# Mutations in a minibinder against a ferritin-like domain-containing protein

The target was a ferritin-like domain-containing protein from Alphaproteobacteria.

Target sequence: MDGDASTGDTVHEIYHVGLRNQHALEMSAIELCERQIERIENYPEMKLRLQQHLVESREQAKRLEAILARHDSSTSSLKNTVTAVMGNMAALLHVPASDEILKNTFANYAFEHFEIAAYTSLISMAEKIGDTASIAPLQQSLAEEKSMGEFIQSQIVPTTARFMELTRAGATAGI

Starting binder sequence: SEVAEILIKGLAALAALMVLDEAGGDDISKADLTDEDIEERARRAAAKLRKQPPHLSFDDLRDNIVELLRFRRAVFDEYRQ

A model of the two together, with the target as the first chain:
């Protein structure tokens, strides 16, 4: 059965929903970065990199806004797998904990991998529908998220080690 | 695929966070898990996450969750010595 035009329209719609979902994800990333930066007291490498990433996330949101403006897309159904993932992470992070920095490290790692997957998919969709003007800004955002993901992975051991040192010293270790 | 592998890593980190929250909450001393606890909690988390779109390999999810939890435990054990 003929579905070529319908298939093309469906991919275009999926792409536009993906762009809007990614913008929502970046707005959530900004909020989570701001909360962590405000609370961190004893993990200067993580705090400094989160401050840099906050700037990156704001720029990523602006790149998405520019792409969305070019597309003049109408709102499709706002089913939001991203919102469900964000809700789960937000719920876990709202409660201060004695090991907050360790939990936040896992949450940051998870968040970055979701963003990497989303940007990779958006680039593929942009190529398929011929949205060539969007490829470079999406690739820049992808590279920034990969760099942050690598940083977070590199921090798992040193952050855990510092947490244990501060705990032995009777200090506040979770922030 | 590359995207599936990336999603598995992200979901495994989320699942590990959920396991740590259930085990310790705000009490680090309760975060020590035996190998049996790790396997059982990873299995439950992988089964739960696998039901959400996108549907991913249960074995890959479970194995990545186990790896993260064992890695964290090993670092803690090293510093207790």
């Amino acid at each position: 059965m003929d579905g070529d035009a319908s298939t093309g329209d469906t991919v275009h719609e999926i792409y536009h929903v993906g762009l809007r979902n990614q913008h929502a994800l970046e707005m959530s990333a900004i909020e989570l970065c701001e909360r962590q930066i405000e609370r961190i007291e004893n993990y200067p490498e993580m705090k400094l990199r989160l401050q840099q990433h906050l700037v990156e996330s704001r720029e990523q949101a602006k790149r998405l806004e520019a792409i969305l403006a070019r597309h003049d897309s109408s709102t499709s159904s706002l089913k939001n797998t991203v919102t469900a993932v964000m809700g789960n992470m937000a719920a876990l992070l709202h409660v201060p904990a004695s090991d907050e920095i360790l939990k936040n490290t896992f949450a940051n790692y998870a968040f970055e991998h979701f963003e990497i997957a989303a940007y990779t998919s958006l680039i593929s969709m942009a190529e398929k529908i011929g949205d060539t003007a969007s490829i470079a800004p999406l690739q820049q955002s992808l590279a920034e998220e990969k760099s942050m993901g690598e940083f977070i992975q590199s921090q798992i051991v040193p952050t855990t080690a510092r947490f244990m040192e501060l705990t032995r010293a009777g200090a506040t270790a979770g922030i | 695929s590359e995207v599936a592998e990336i999603l598995i890593k992200g979901l495994a980190a989320l699942a590990a966070l959920m396991v740590l929250d259930e085990a310790g909450g705000d009490d680090i001393s309760k975060a020590d898990l035996t190998d049996e606890d790790i396997e059982e909690r990873a299995r439950r988390a992988a089964a739960k996450l696998r039901k959400q779109p996108p549907h991913l390999s249960f074995d890959d999810l479970r194995d990545n969750i186990v790896e993260l939890l064992r890695f964290r435990r090993a670092v803690f054990d090293e510093y207790r010595q």

All structures and binding outcomes here were predicted by computation, and none was measured.

## Variant 1: G10I and R72V

Compared with the starting design, the first incumbent, the binder carrying G10I and R72V showed a predicted loss of affinity. Gly10, in binder helix 1, had grazed the target's Ala110, His113 and Phe114, while Arg72, in helix 3, had brushed the target's Asp99 and Phe106. The variant could not be placed reliably on the target. Isoleucine may have needed room that only a tiny residue leaves, but neither mutation was tested alone.

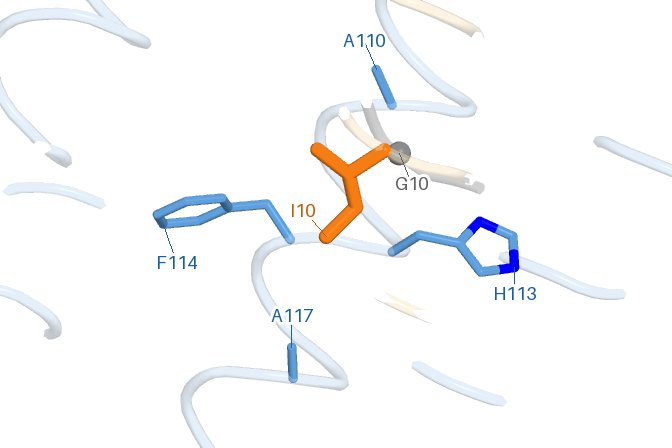
G10I near target Ala110, His113, Phe114 and Ala117, with the old residue in gray, the new one in orange and the target's residues in blue. The close-ups each come from a single predicted structure, whose polar contacts are dashed; the text goes by what most predictions agree on, which may be fewer bonds.

## Variant 2: K9R and F76I

The computed outcome of K9R with F76I was no real change in binding, so the incumbent stayed. The binder's Lys9 had rested against target His113, and its Phe76 against target Leu102 and Phe163. Keeping a positive charge and a hydrophobic side chain may explain the tolerance, although the new contacts were too uncertain to describe.

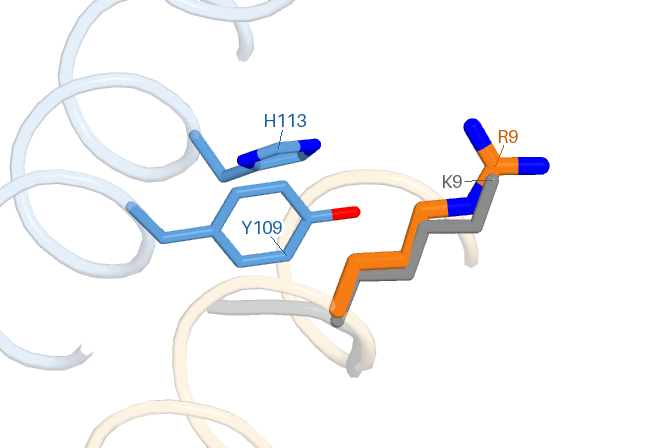
K9R beside target Tyr109 and His113.

## Variant 3: L17I

After L17I, the binder was predicted to hold the target about as tightly as the incumbent did. Leu17, in helix 1, had touched the target's Leu92, Lys103 and Ala107, and isoleucine traded Leu92 for Phe106. Binder Arg80 also gained a backbone hydrogen bond with target Arg168. The site apparently accepted either aliphatic shape, and leucine was retained.

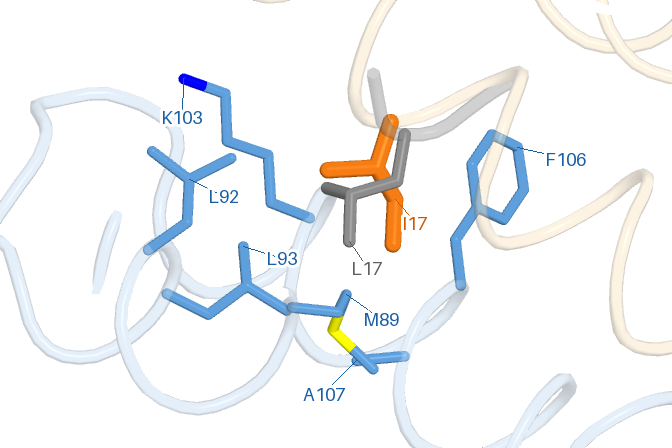
L17I among target residues including Leu92, Lys103, Phe106 and Ala107.

## Variant 4: L14W and L17D

When L14W and L17D were modeled, the complex was destabilized, and both were dropped. Binder Leu14 had lain against target Met89, one helical turn from the binder's Leu17. No dependable bound structure emerged. Tryptophan may have been too bulky, or aspartate too costly to bury in a largely nonpolar patch, but the pair could not separate these explanations.

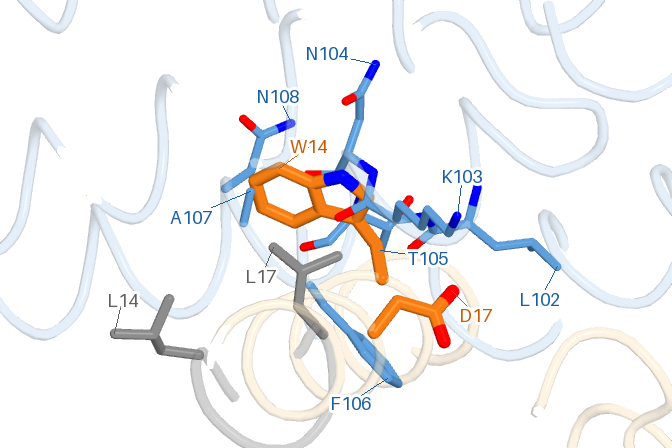
The L14W and L17D variant laid onto the earlier design's pose, beside target Leu102 through Asn108.

## Variant 5: F76V and Y79F

Once F76V and Y79F were made, the predicted interaction was preserved, and the incumbent stood. In helix 3, Val76 gave up the target's Leu102 and Phe163 without finding a lasting partner. Phe79, like the tyrosine, touched target Met164 and made a backbone hydrogen bond with Arg168, while its other packing moved from Arg168 to Ala161. Binder Asp27 came near the similarly charged target Asp99. Neither the ring at 76 nor the hydroxyl at 79 seemed essential.

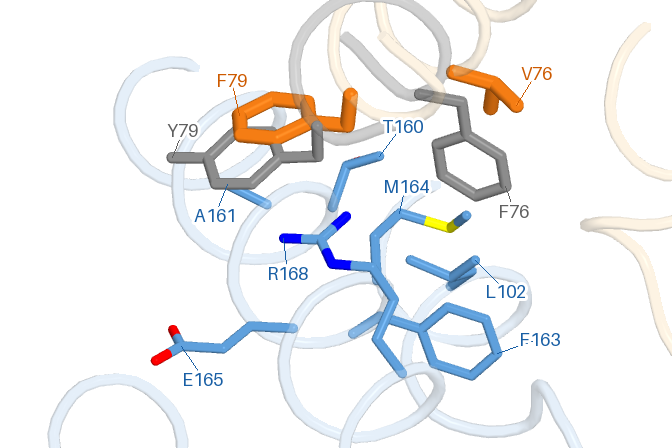
F76V and Y79F with target residues including Leu102, Phe163, Met164 and Arg168.

## Variant 6: A13L and F76V

Per the model, A13L with F76V probably impaired recognition of the target, and the pair was set aside. Binder Ala13 had sat against target Tyr109 and Ala110; the variant's own placement was uncertain. Because F76V had been tolerated alongside Y79F, crowding by the larger leucine was the likelier cause.

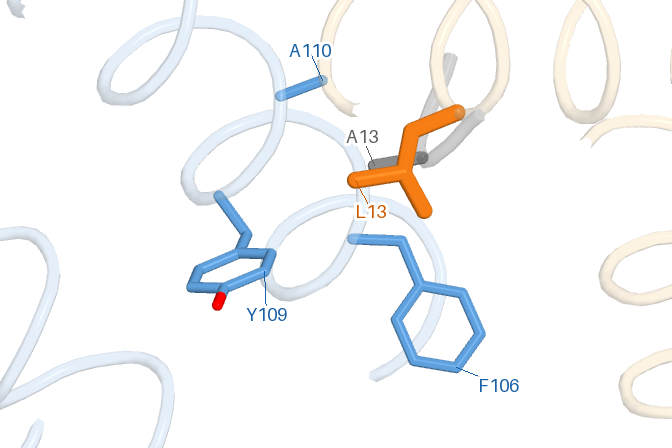
A13L facing target Phe106, Tyr109 and Ala110.

## Variant 7: A13D

Relative to the incumbent, the binder carrying A13D lost predicted affinity and was not kept. No trustworthy structure showed what replaced alanine's contacts with target Tyr109 and Ala110. Aspartate adds both size and a charge that prefers water. Together with the leucine variant, this suggested a snug site suited to a small, uncharged side chain.

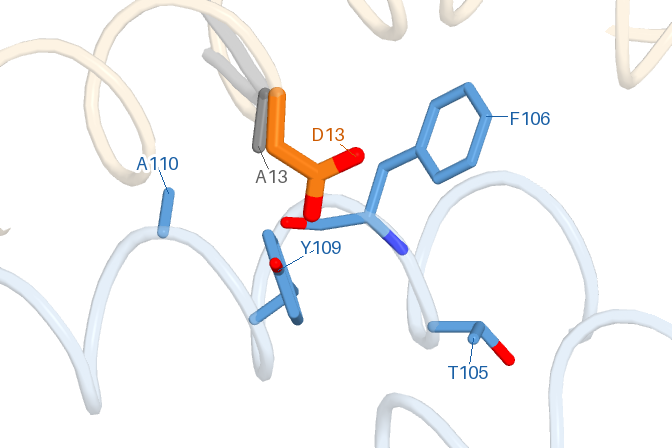
The A13D variant laid onto the earlier design's pose, near target Thr105, Phe106, Tyr109 and Ala110.

## Variant 8: L17P

The predicted outcome of L17P was a loss of binding, leaving the starting design in place. Leucine had met the target's Leu92, Lys103 and Ala107, whereas the proline variant had no well-defined binding mode. Proline lacks the amide hydrogen needed for helical hydrogen bonding, so it may have distorted helix 1 as well as removing nonpolar surface.

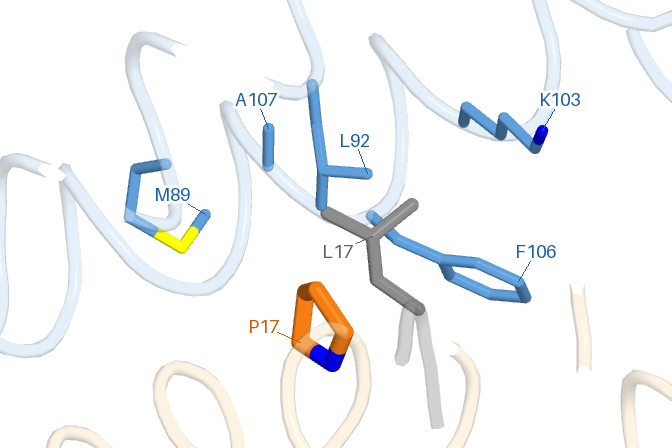
L17P with target Met89, Leu92, Lys103, Phe106 and Ala107.

## Variant 9: R72H

After R72H, the binder was predicted to grip the target far more tightly, and this variant became the incumbent. Arginine had only skimmed target Asp99 and Phe106, whereas histidine settled against Phe106. Helix 1 gained contacts too: its Val3, Leu14 and Leu17 met the target's Ala117, Ala110 and Phe106, respectively. A compact ring probably suited this aromatic neighbor better than a long, charged side chain, allowing both helices to seat more closely.

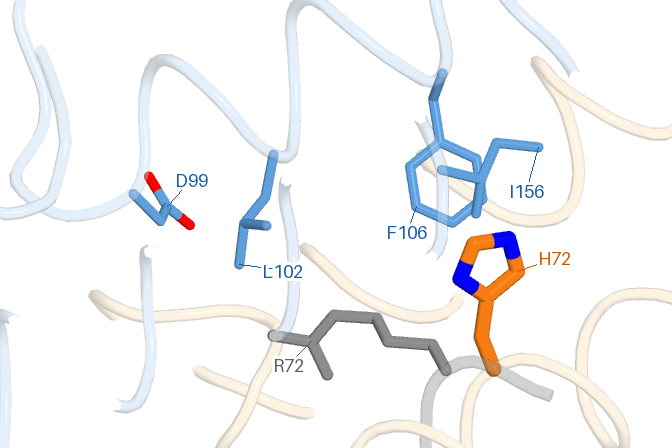
R72H near target Asp99, Leu102, Phe106 and Ile156.

## Variant 10: K9A

When K9A was modeled on the new incumbent, the complex was strongly destabilized, so lysine stayed. Alanine still touched target His113, but binder Leu11 lost target Thr81, and binder Leu14 lost target Ala110 and Phe114. New contacts from the binder's Leu17 and Phe76 to the target's Ala107 and Leu102, respectively, did not compensate. A long side chain may have helped position helix 1, although the local contact alone did not explain so large a loss.

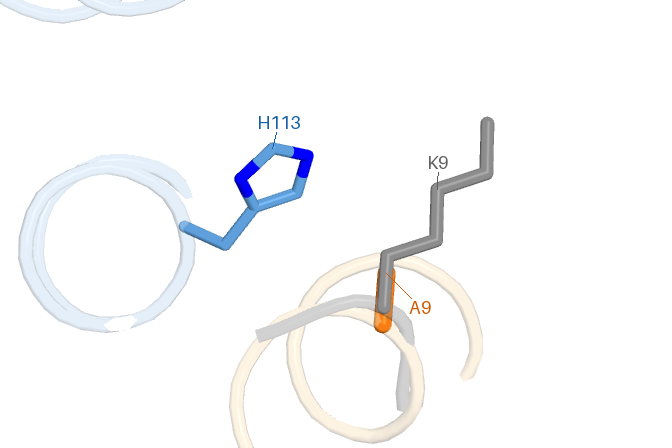
K9A beside target His113.

## Variant 11: I28R

Once I28R was made, the computed interaction was severely undermined, and the mutation was discarded. In the incumbent, this loop isoleucine nestled against the target's Leu102, Lys103 and Phe106 and formed a backbone hydrogen bond with Asp99. Arginine lost those contacts and put its positive charge near that of Lys103. The binder shifted, pulling its Val3 from target Ala117 and Thr120, and its Leu11 from target Thr81. Lost packing and charge repulsion probably both contributed.

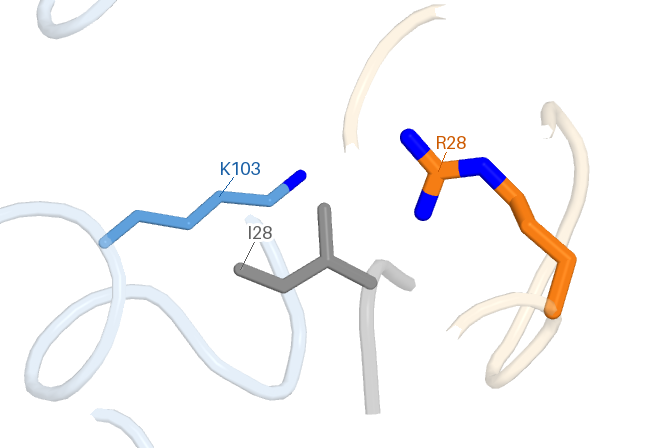
I28R near target Lys103, with the old binder laid onto the new pose.

## Variant 12: F71Q and F76V

According to the model, F71Q with F76V probably enhanced recognition, and both joined R72H in the incumbent. Binder position 71 moved from target Ile156 to Val157, while position 76 kept target Met164 and released Thr160. Binder Val75 gained target Val157 and Ala161, and binder Ser29 gained target Phe163, although the binder's Gln52 and Pro53 lost their hold on target Thr81. Removing two bulky rings may have let helix 3 fit better, but neither mutation could be credited alone.

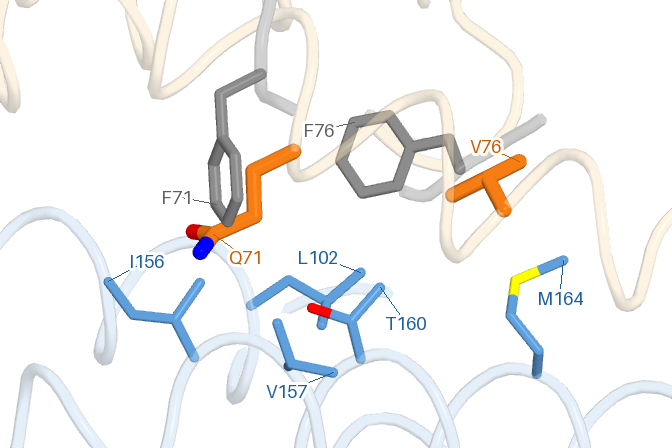
F71Q and F76V with target Leu102, Ile156, Val157, Thr160 and Met164.

## Variant 13: S29F

Against this incumbent, the binder carrying S29F showed a large predicted loss of affinity, and serine was retained. The loop serine had touched target Phe163; phenylalanine also reached Leu102, Thr160 and Met164, and binder Tyr79 gained a backbone hydrogen bond with target Arg168. However, binder Leu14 lost target Ala110 and Phe114, and binder Ile28 lost target Phe106. The ring may have acted as a wedge, making local contacts at the expense of the wider fit.

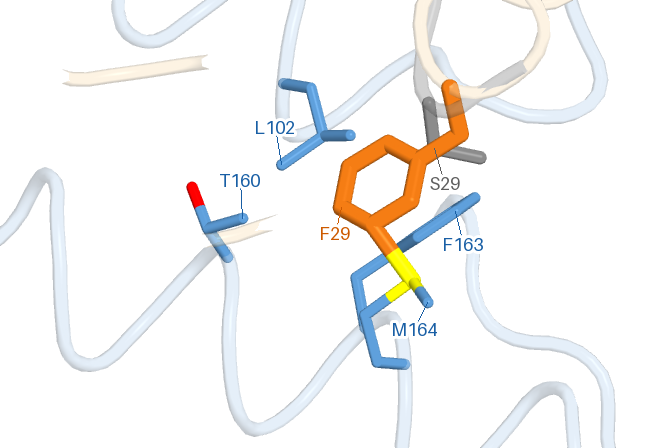
S29F among target Leu102, Thr160, Phe163 and Met164.

## Variant 14: L7F and D21L

The modeled outcome of L7F with D21L was essentially unchanged binding, and neither was adopted. In helix 1, position 7 switched from target Ala117 to Phe114. Position 21 exchanged a salt bridge with target Lys103 for packing against the same residue, which lysine's hydrocarbon stem permits. Either both changes were harmless or their effects canceled.

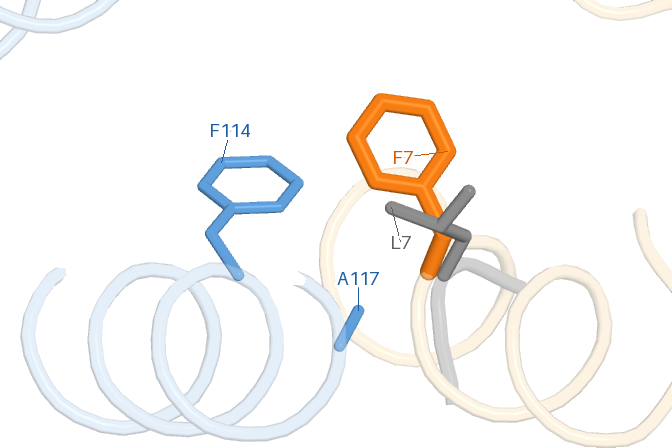
L7F beside target Phe114 and Ala117.

## Variant 15: D26G

After D26G, the binder was expected to hold on about as tightly as the incumbent, which remained in place. This loop position's backbone hydrogen bond moved from target Ser98 to Lys103, and binder Asp27 gained contact with target Asp99. The aspartate side chain seemed dispensable, perhaps because glycine can also bond through its backbone.

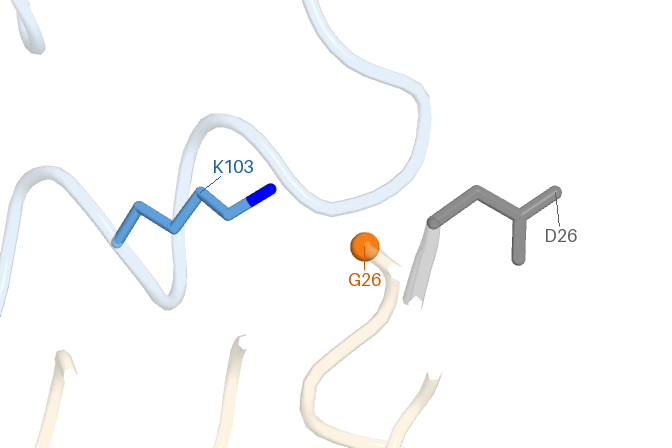
D26G near target Lys103.

## Variant 16: K9R

When K9R was modeled alone, the stability of the complex was essentially unaffected, and lysine was kept. Arginine leaned on target His113 just as lysine had. Set beside K9A, this suggested that length, positive charge or both mattered here.

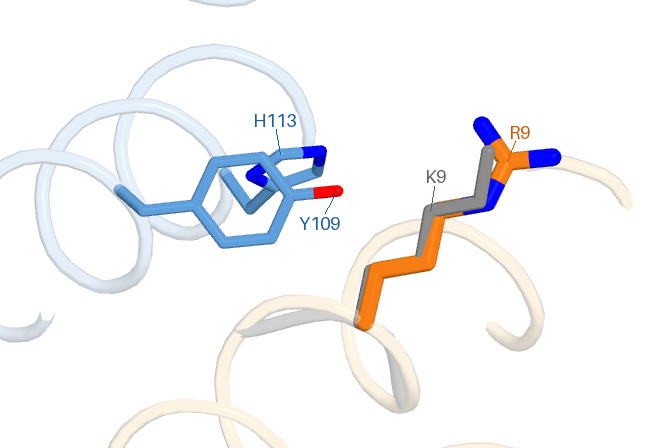
K9R with target Tyr109 and His113.

## The final design

The best design was variant 12, which carried F71Q, R72H and F76V and was predicted to bind far better than the start, with a confidently modeled interface.

Final binder sequence: SEVAEILIKGLAALAALMVLDEAGGDDISKADLTDEDIEERARRAAAKLRKQPPHLSFDDLRDNIVELLRQHRAVVDEYRQ

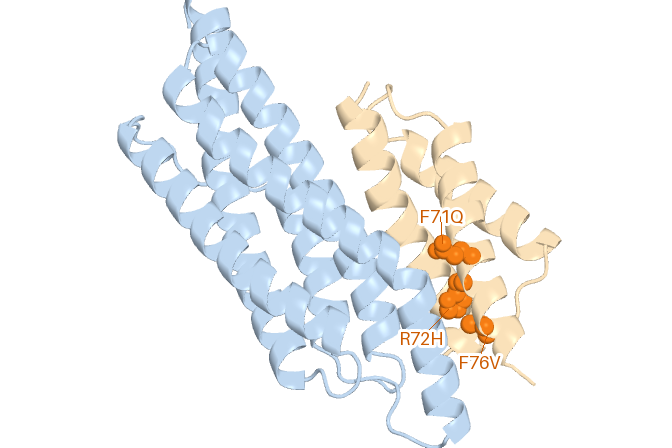
The whole final complex, with the target pale blue, the binder pale orange and the side chains changed by F71Q, R72H and F76V as orange spheres.

## What this target wants from a binder

The predictions favored a largely nonpolar face on binder helix 1, with Val3, Ile6, Leu7, Leu11, Ala13, Leu14, Leu17 and Leu20 lining the target helix from Lys103 to Thr120. On the binder, position 9 suited lysine or arginine, position 13 a small alanine, and position 17 leucine or isoleucine. Position 10 possibly needed to stay small. In the loop, hydrophobic Ile28 and small Ser29 were preferred.

In helix 3, histidine at 72 gave the clearest predicted gain, although its packing against target Phe106 was not evident in the final interface. Gln71 and Val76 were favored as a pair, and with binder Val75 and Tyr79 they covered the target helix from Val157 to Glu165.

The predictions argued most strongly against alanine at binder position 9, arginine at 28 and phenylalanine at 29, and also against aspartate at 13 and proline at 17. Extra bulk at 10, 13 or 14 and aspartate at 17 looked risky, though that evidence came only from paired mutations.